The target is a PadR family transcriptional regulator from Corynebacterium.

Target sequence: MYDITINQGINDDCCGRGGHKRHRRRMHRRHGQHGHHGQHRRGRGRGGRAGRGDLRHVLLVLLAEQPMHGYQLINEISERTDGAWTPSPGGIYPNLSLLEDEGLITMSVEDGRKMATLTADGRGRVEANPEWAGILDDYRERSDEDPRGRYGVAFRELKEAVRGAGVDKQDAVADVIAEAARRIRGL

Starting minibinder: SLEAHDRLRARLDRLKRDGGSEDEFEDLLDEIDANAPASAGDPELKYLFYDLYEEAFEYKRETFRRR

In silico complex, binder last:
């Protein structure tokens, strides 16, 4: 976080909570305490941490589709990555603030919540970087291909079975999926 | 839990009323964020934590905006 008058401070910061608590970046700094945050890696962190540039870029890509508020952005990232990546509010809201400061989005209030909308400059940035559209797929594919992840293997097998089922089996498939969901919630 | 949310809401209201420091707001934000995953099994409770985080974040940002 930026401090007071001098603080060109930065967001933080990396991984550590229970597999994910290794690192939480502080974005504020007093004089002489700034941490460096300029690393732009694709998100490969174990424990659900993403690279800093990945979240910022994914937010822009998603907002190119439609305006969204922070909760919707969290849900979209989680859904499109099949749960491999679920950002926290502490990841989302500071990044939205930075994007607004850079003129890439605007924020408007809808029913007491802020809605993010891509500006023309933001749209131009997304169009100039078409590779950003693949970031969410990279996270999802990594999860699908982890050979030691029983969860990932099982989910991939389920997706393949659903894809291979004929249209005439859709109701039966839906029943199986609904029952699995009920059993999982009961654990 | 809703109890955790209500406690953190009260803390935010107190910091706003009493003029809390930037560090105190940052500590509050960290605690709100840490509790949000604990409420993952209740979508409405998640909304409450997200709303609380956003409110606290915006208040801190506006209050300590650099000039």
């Amino acid at each position: 976080m930026y401090d007071i008058t001098i603080n060109q401070g930065i967001n933080d910061d990396c991984c550590g909570r229970g597999g994910h608590k290794r690192h939480r970046r502080r974005m504020h700094r007093r004089h002489g305490q700034h941490g460096h945050h300029g690393q732009h890696r694709r998100g490969r962190g174990r424990g659900g941490r993403a690279g800093r540039g990945d979240l910022r870029h994914v937010l822009l890509v998603l907002l190119a589709e439609q305006p969204m508020h922070g909760y919707q952005l969290i849900n979209e990232i989680s859904e499109r990555t099949d749960g491999a990546w679920t950002p926290s509010p502490g990841g989302i809201y500071p990044n939205l603030s930075l994007l607004e400061d850079e003129g890439l989005i605007t924020m408007s209030v809808e029913d007491g919540r802020k809605m993010a909308t891509l500006t023309a400059d933001g749209r131009g940035r997304v169009e100039a970087n078409p590779e950003w559209a693949g970031i969410l797929d990279d996270y999802r594919e990594r999860s699908d291909e982890d050979p030691r992840g029983r969860y990932g293997v099982a989910f991939r097998e389920l997706k393949e079975a659903v894809r291979g089922a004929g249209v005439d089996k859709q109701d039966a498939v839906a029943d199986v999926i609904a029952e699995a969901a009920r059993r999982i919630r009961g654990l | 839990s809703l109890e955790a949310h209500d406690r953190l809401r009260a803390r935010l209201d107190r910091l706003k009323r009493d003029g809390g420091s930037e560090d105190e707001f940052e500590d509050l934000l960290d605690e709100i964020d840490a509790n949000a995953p604990a409420s993952a099994g209740d979508p409405e409770l998640k909304y409450l934590f997200y709303d609380l985080y956003e409110e606290a974040f915006e208040y801190k940002r506006e209050t300590f905006r650099r000039r």

All structures and binding outcomes here were computed, and none was measured.

## Mutant 1: E26L and F57K

Binder E26, on helix 2, had no steady target contact, while F57, on helix 3, packed against target Y93, P94 and S97. Predicted binding was sharply reduced from the starting design, and no reliable pose emerged. A flexible, charged lysine probably covered that patch less well than a ring, though E26L was not tested separately.

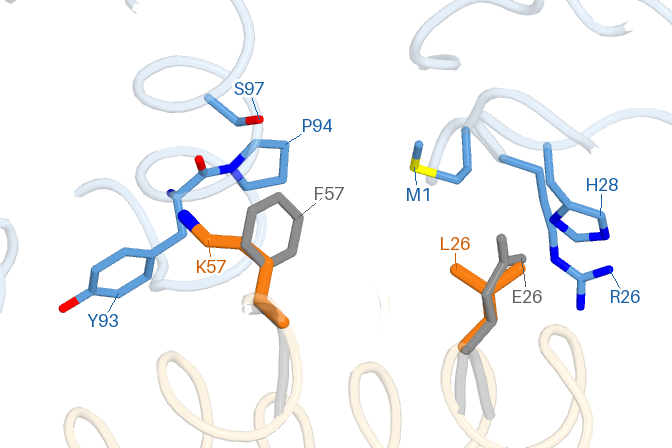
F57K and E26L overlaid on the earlier pose with target Y93, P94 and S97, showing old side chains in gray, new ones in orange and target residues in blue. These views use one predicted model apiece and draw its polar contacts as dashes; only those that persist from model to model count as bonds in the text.

## Mutant 2: E54R and F57E

Besides replacing F57, this mutant changed binder E54, which lay against target Y93 and hydrogen-bonded to the K114 backbone. It was a far poorer predicted binder, with no dependable placement. Glutamate may have suited the largely nonpolar patch badly, and arginine may have been repelled by target R113 and K114.

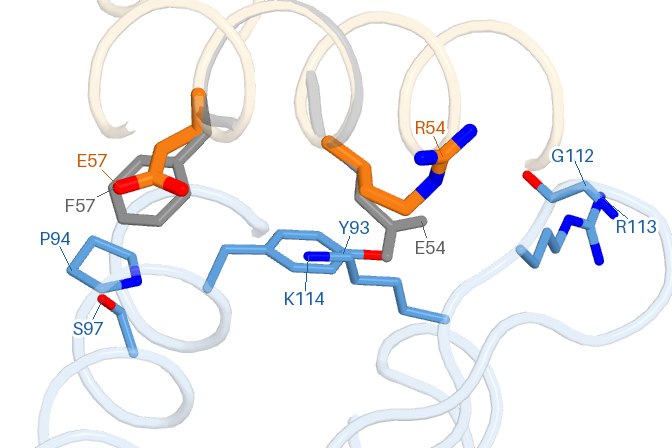
E54R and F57E overlaid on the earlier pose with target Y93, P94, R113 and K114.

## Mutant 3: E58D

Binder E58, on helix 3, packed against target K114 and formed a salt bridge with it. Predicted affinity was higher, making this the best design so far. Aspartate kept the bridge, while the pose shifted and binder E54 lost its backbone hydrogen bond. The shorter acid perhaps allowed a better overall fit, but the contacts showed no obvious gain.

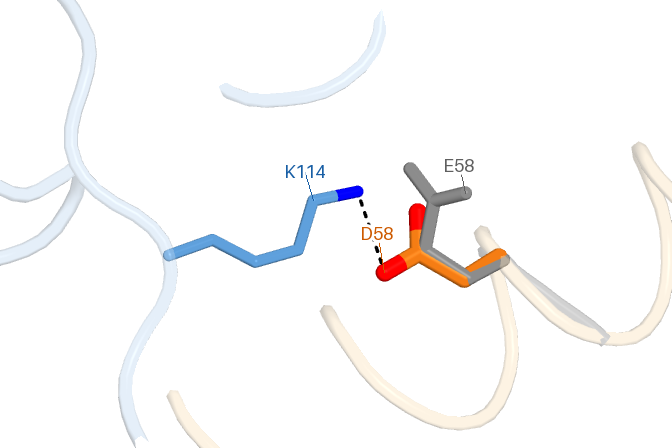
E58D with target K114.

## Mutant 4: P37R and Y50S

Binder P37, on helix 2, had no lasting contact, whereas Y50, on helix 3, rested on target Y71, I74 and P89. Predicted binding improved, and both changes joined E58D in the best design so far.

R37 reached target S88, and S50 packed on Y71 and hydrogen-bonded to Y93. The binder moved, giving up its D51 salt bridge to target R113. The small serine may have let helix 3 settle differently, and removing proline may have steadied helix 2, but their contributions could not be separated.

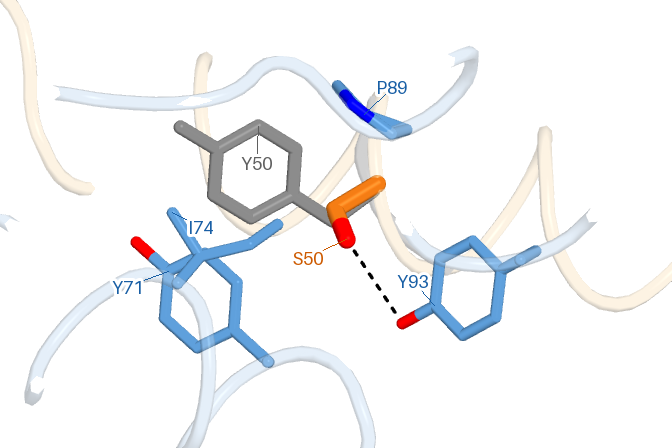
Y50S with target Y71, I74, P89 and Y93.

## Mutant 5: K46H and R67Q

Binder K46, on helix 3, only grazed target Y71 and T86, and the terminal R67 had no steady partner. Predicted binding was essentially unchanged, so neither change was kept. H46 packed against and hydrogen-bonded to target Y71, while Q67 stayed free. In the shifted pose, binder S50 gained contact with target P89 but lost its bond to Y93, possibly cancelling the benefit.

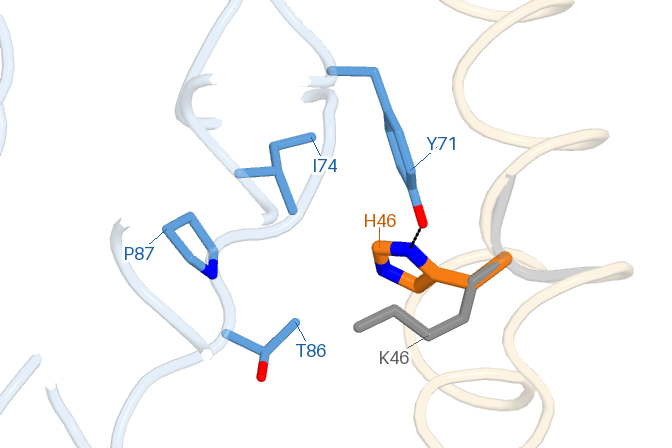
K46H with target Y71 and T86.

## Mutant 6: D33L and E54G

Binder D33, on helix 2, hydrogen-bonded to target S88 and the G90 backbone, and E54 leaned on target Y93. The mutant was expected to be a much weaker binder, and its position was uncertain. Leucine's side chain cannot form those bonds, and glycine offers little packing and tends to loosen helices, so either could have hurt.

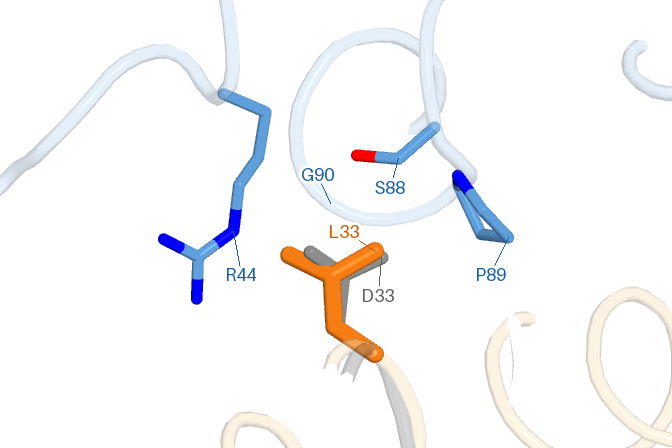
D33L overlaid on the earlier pose with target S88, P89 and G90.

## Mutant 7: A36R and Y53W

Binder A36, on helix 2, touched target P89, and Y53, on helix 3, covered P89, G90 and Y93. Predicted affinity was far lower, with no trustworthy pose. Both replacements were larger and may have crowded the surface around target P89.

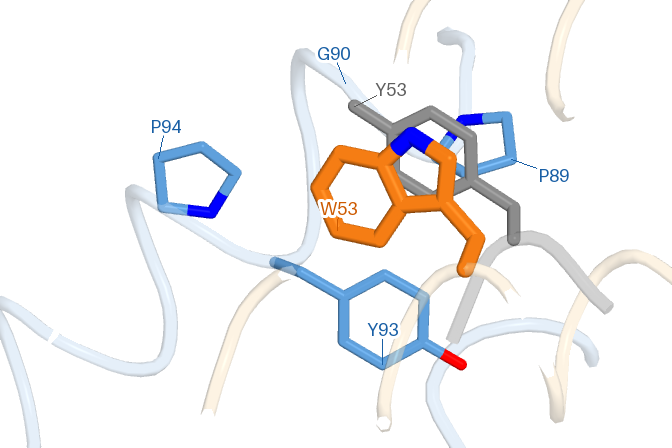
Y53W with target P89, G90 and Y93.

## Mutant 8: D33G and F57L

These changes replaced the binder's acid at target S88 and G90 and its ring against target Y93, P94 and S97. Predicted binding fell steeply, and the complex could not be modelled reliably. Glycine removed the hydrogen-bonding side chain, while leucine, though hydrophobic, lacked a broad flat face. Either loss might have been enough.

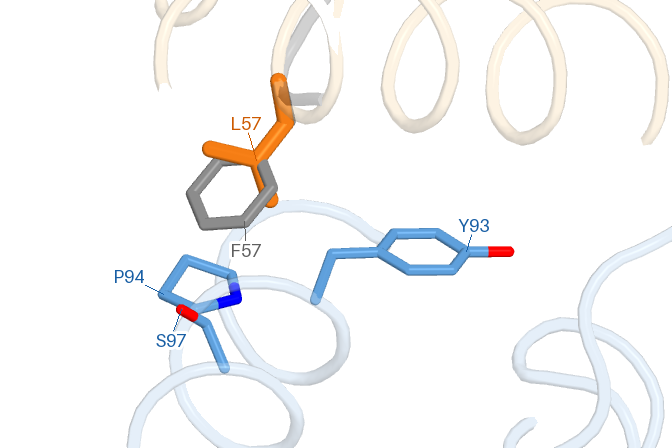
F57L overlaid on the earlier pose with target Y93, P94 and S97.

## Mutant 9: R37A and Y53H

Binder R37 lay against target S88, and Y53 spanned target P89, G90 and Y93. The result was a much poorer predicted binder without a convincing pose. Alanine probably fell short of S88, and the smaller, more polar histidine may have filled tyrosine's place poorly.

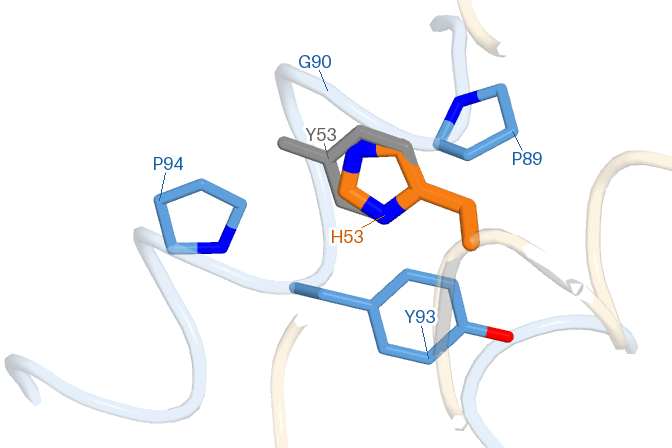
Y53H overlaid on the earlier pose with target P89, G90 and Y93.

## Mutant 10: D33G and F57Y

Binder D33, bonded to target S88 and G90, again became glycine, while the F57 ring on target Y93, P94 and S97 gained a hydroxyl. Predicted affinity was much lower, and no clear binding mode appeared. Since tyrosine preserved the ring, D33G was the likelier cause, although the hydroxyl could not be cleared of blame.

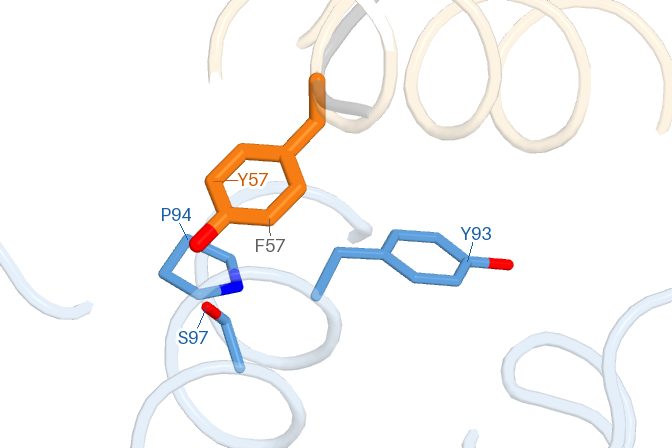
F57Y overlaid on the earlier pose with target Y93, P94 and S97.

## Mutant 11: D33N and S50D

Binder D33 held target S88 and G90, while S50 touched target Y71 and hydrogen-bonded to Y93. Predicted binding was greatly reduced.

N33 nevertheless kept the hydrogen bonds and added packing on target P89, and binder Y47 and D51 engaged target R113. D50 lay against P89, without serine's contacts. Placing a charge beside that nonpolar ring may have been costly, as may neutralizing position 33.

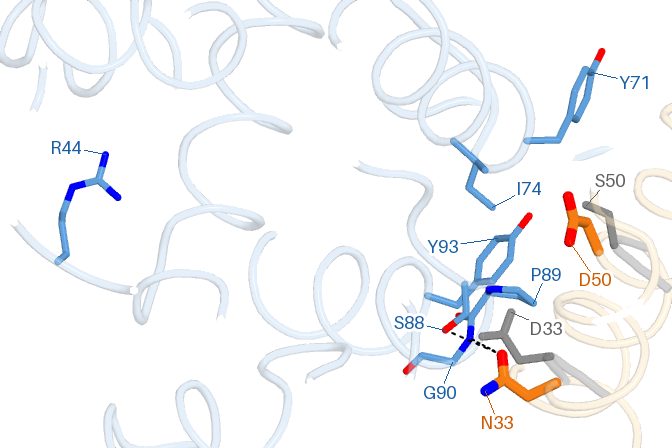
D33N and S50D with target Y71, S88, P89, G90 and Y93.

## Mutant 12: D33E and E54P

This mutant lengthened the binder's acid at target S88 and G90 and replaced E54, which packed on target Y93. It was expected to be a far weaker binder.

E33 still bonded to S88 but no longer to G90, and P54 touched Y93. As the pose shifted, binder R37 left target S88 and binder S50 lost its hydrogen bond. Glutamate may have been too long, and proline probably strained helix 3.

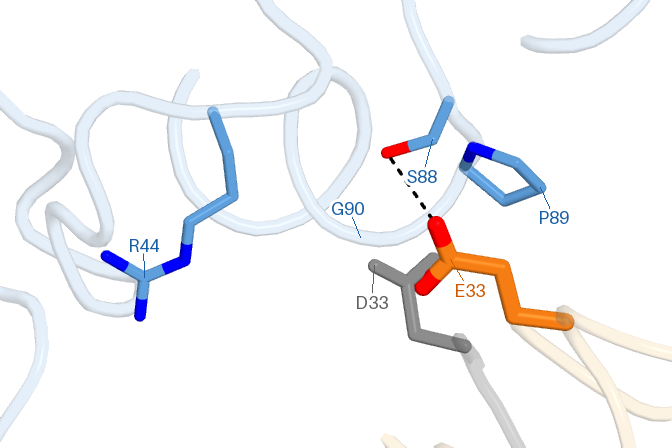
D33E with target S88, P89 and G90.

## Mutant 13: A36L and Y47K

Binder A36 sat against target P89, and Y47, on helix 3, against target Y71. Predicted affinity dropped heavily, leaving no credible pose. Like arginine earlier, leucine may have been too bulky at 36. Lysine also removed aromatic packing and put a positive charge near target R113.

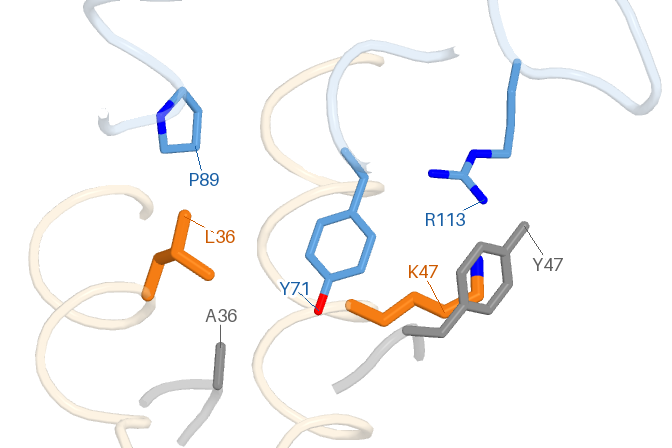
Y47K and A36L with target Y71, P89 and R113.

## Mutant 14: K46H

Binder K46, which brushed target Y71 and T86, was now changed alone. Predicted binding stayed about level, and the change was not kept. H46 again packed on and bonded to Y71, and binder Y47 bonded to target R113. Binder S50 once more traded its bond to target Y93 for P89 contact, suggesting that histidine rearranged the interface without a net benefit.

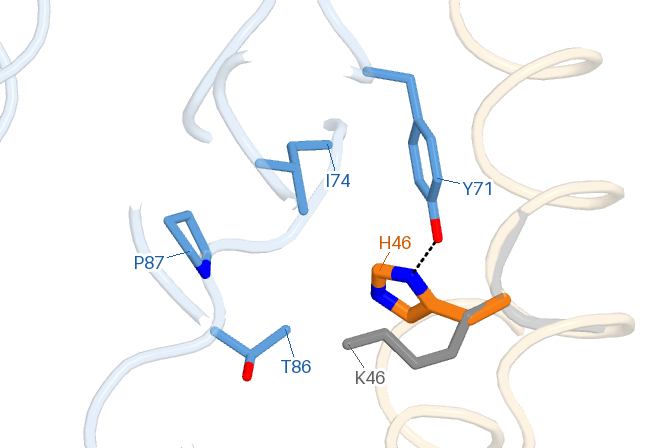
K46H with target Y71, I74 and T86.

## Mutant 15: D33Q and D58E

Binder D33 bonded to target S88 and G90, and D58 paired with target K114. This was a far poorer predicted binder, with no settled pose. D58E undid an earlier gain, but glutamate there had allowed a pose in the starting design. That pointed to the longer, neutral Q33 as the larger problem.

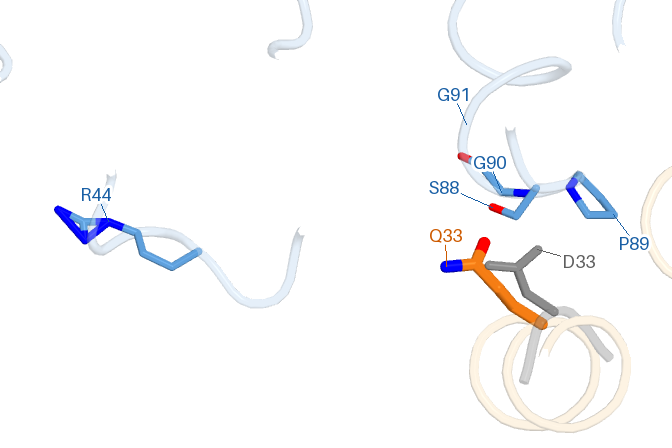
D33Q with target S88, P89 and G90.

## Mutant 16: E3P and F57W

Binder E3, on helix 1, had no steady contact, and F57 packed on target Y93, P94 and S97. Predicted affinity was higher, and both changes were carried into the best design so far.

W57 retained that packing and added a hydrogen bond to S97, while binder Y47 gained packing on target R113. The broader ring with its NH donor was the likely reason, since P3 stayed clear of the target, but neither change was tested alone.

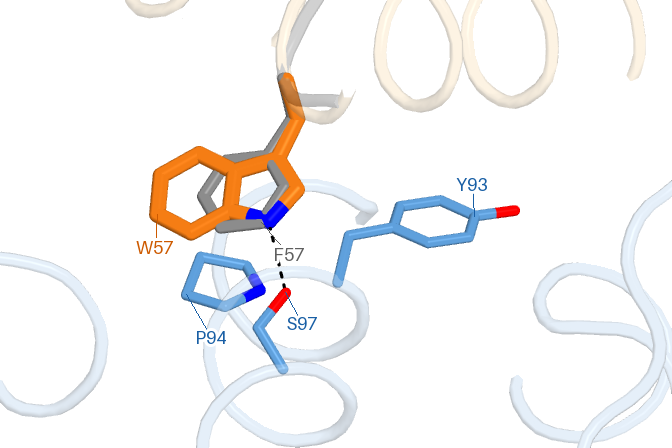
F57W with target Y93, P94 and S97.

## Mutant 17: E54G and R66K

Binder E54 rested on target Y93, while R66, in the tail, had no regular contact. Predicted binding was reduced, though less severely than when E54G accompanied D33L on the earlier design. G54 hardly reached Y93, K66 stayed free, and binder S50 lost its bond to Y93. The side chain at 54 probably helped support the fit around that tyrosine.

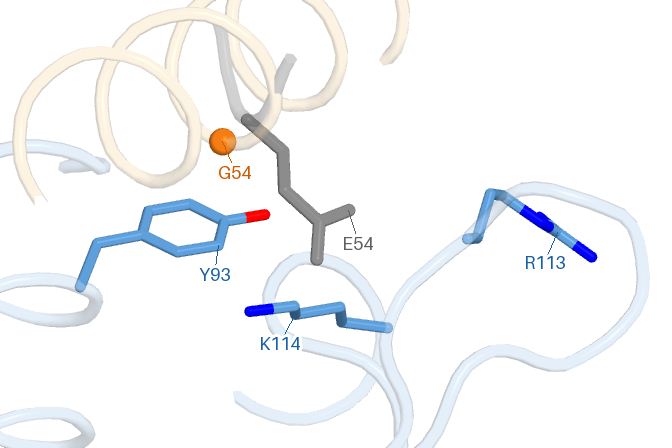
E54G with target Y93, R113 and K114.

## Mutant 18: D30E and D58R

Binder D30, on helix 2, had no steady partner, and D58 formed the salt bridge to target K114. The mutant was expected to be a much weaker binder. E30 only skimmed target R17, R58 put a positive charge beside K114, and binder R61 lost its hydrogen bond to target S97. Turning attraction into repulsion was the most plausible cause.

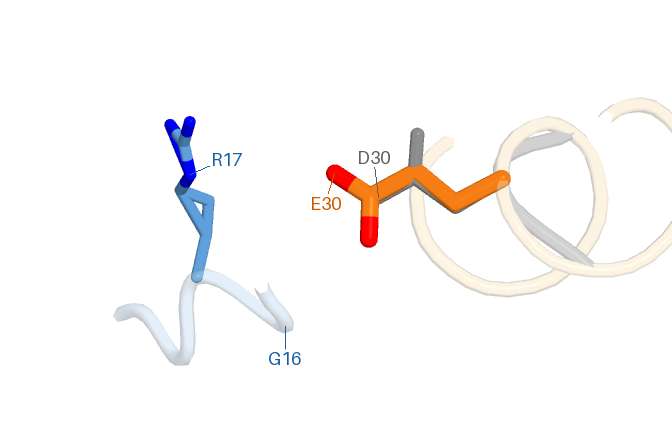
D30E with target G16 and R17.

## The overall best design

Mutant 16, carrying E3P, P37R, Y50S, F57W and E58D, was the best overall. It had a confidently modelled interface and was a far better predicted binder than the start.

Final sequence: SLPAHDRLRARLDRLKRDGGSEDEFEDLLDEIDANARASAGDPELKYLFSDLYEEAWDYKRETFRRR

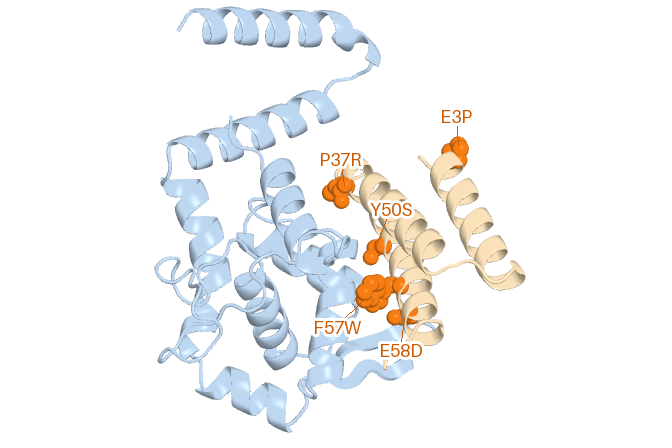
The final complex, with the target in pale blue, the binder in pale orange and side chains that differ from the start as orange spheres.

## What the predictions favored

On binder helix 2, the predictions favored aspartate at 33 for target S88 and the G90 backbone, a small residue at 36 against P89, and arginine at 37 reaching S88.

On helix 3, they favored binder Y47 against target Y71 and R113, a small neutral S50 bonding to target Y93, and Y53 across target P89, G90 and Y93. Binder E54 supported target Y93, while W57 covered Y93 and P94 and bonded to S97. A short acid at 58 paired with target K114, and binder R61 engaged target S97 and D101.

Predicted binding suffered in mutants that replaced D33 or Y53, enlarged A36, removed the ring at 47 or 57, put an acid at 50, or placed glycine, proline or arginine at 54. Positive charge facing target K114 was also disfavored. These warnings all came from paired changes, so they apply less certainly to any single position.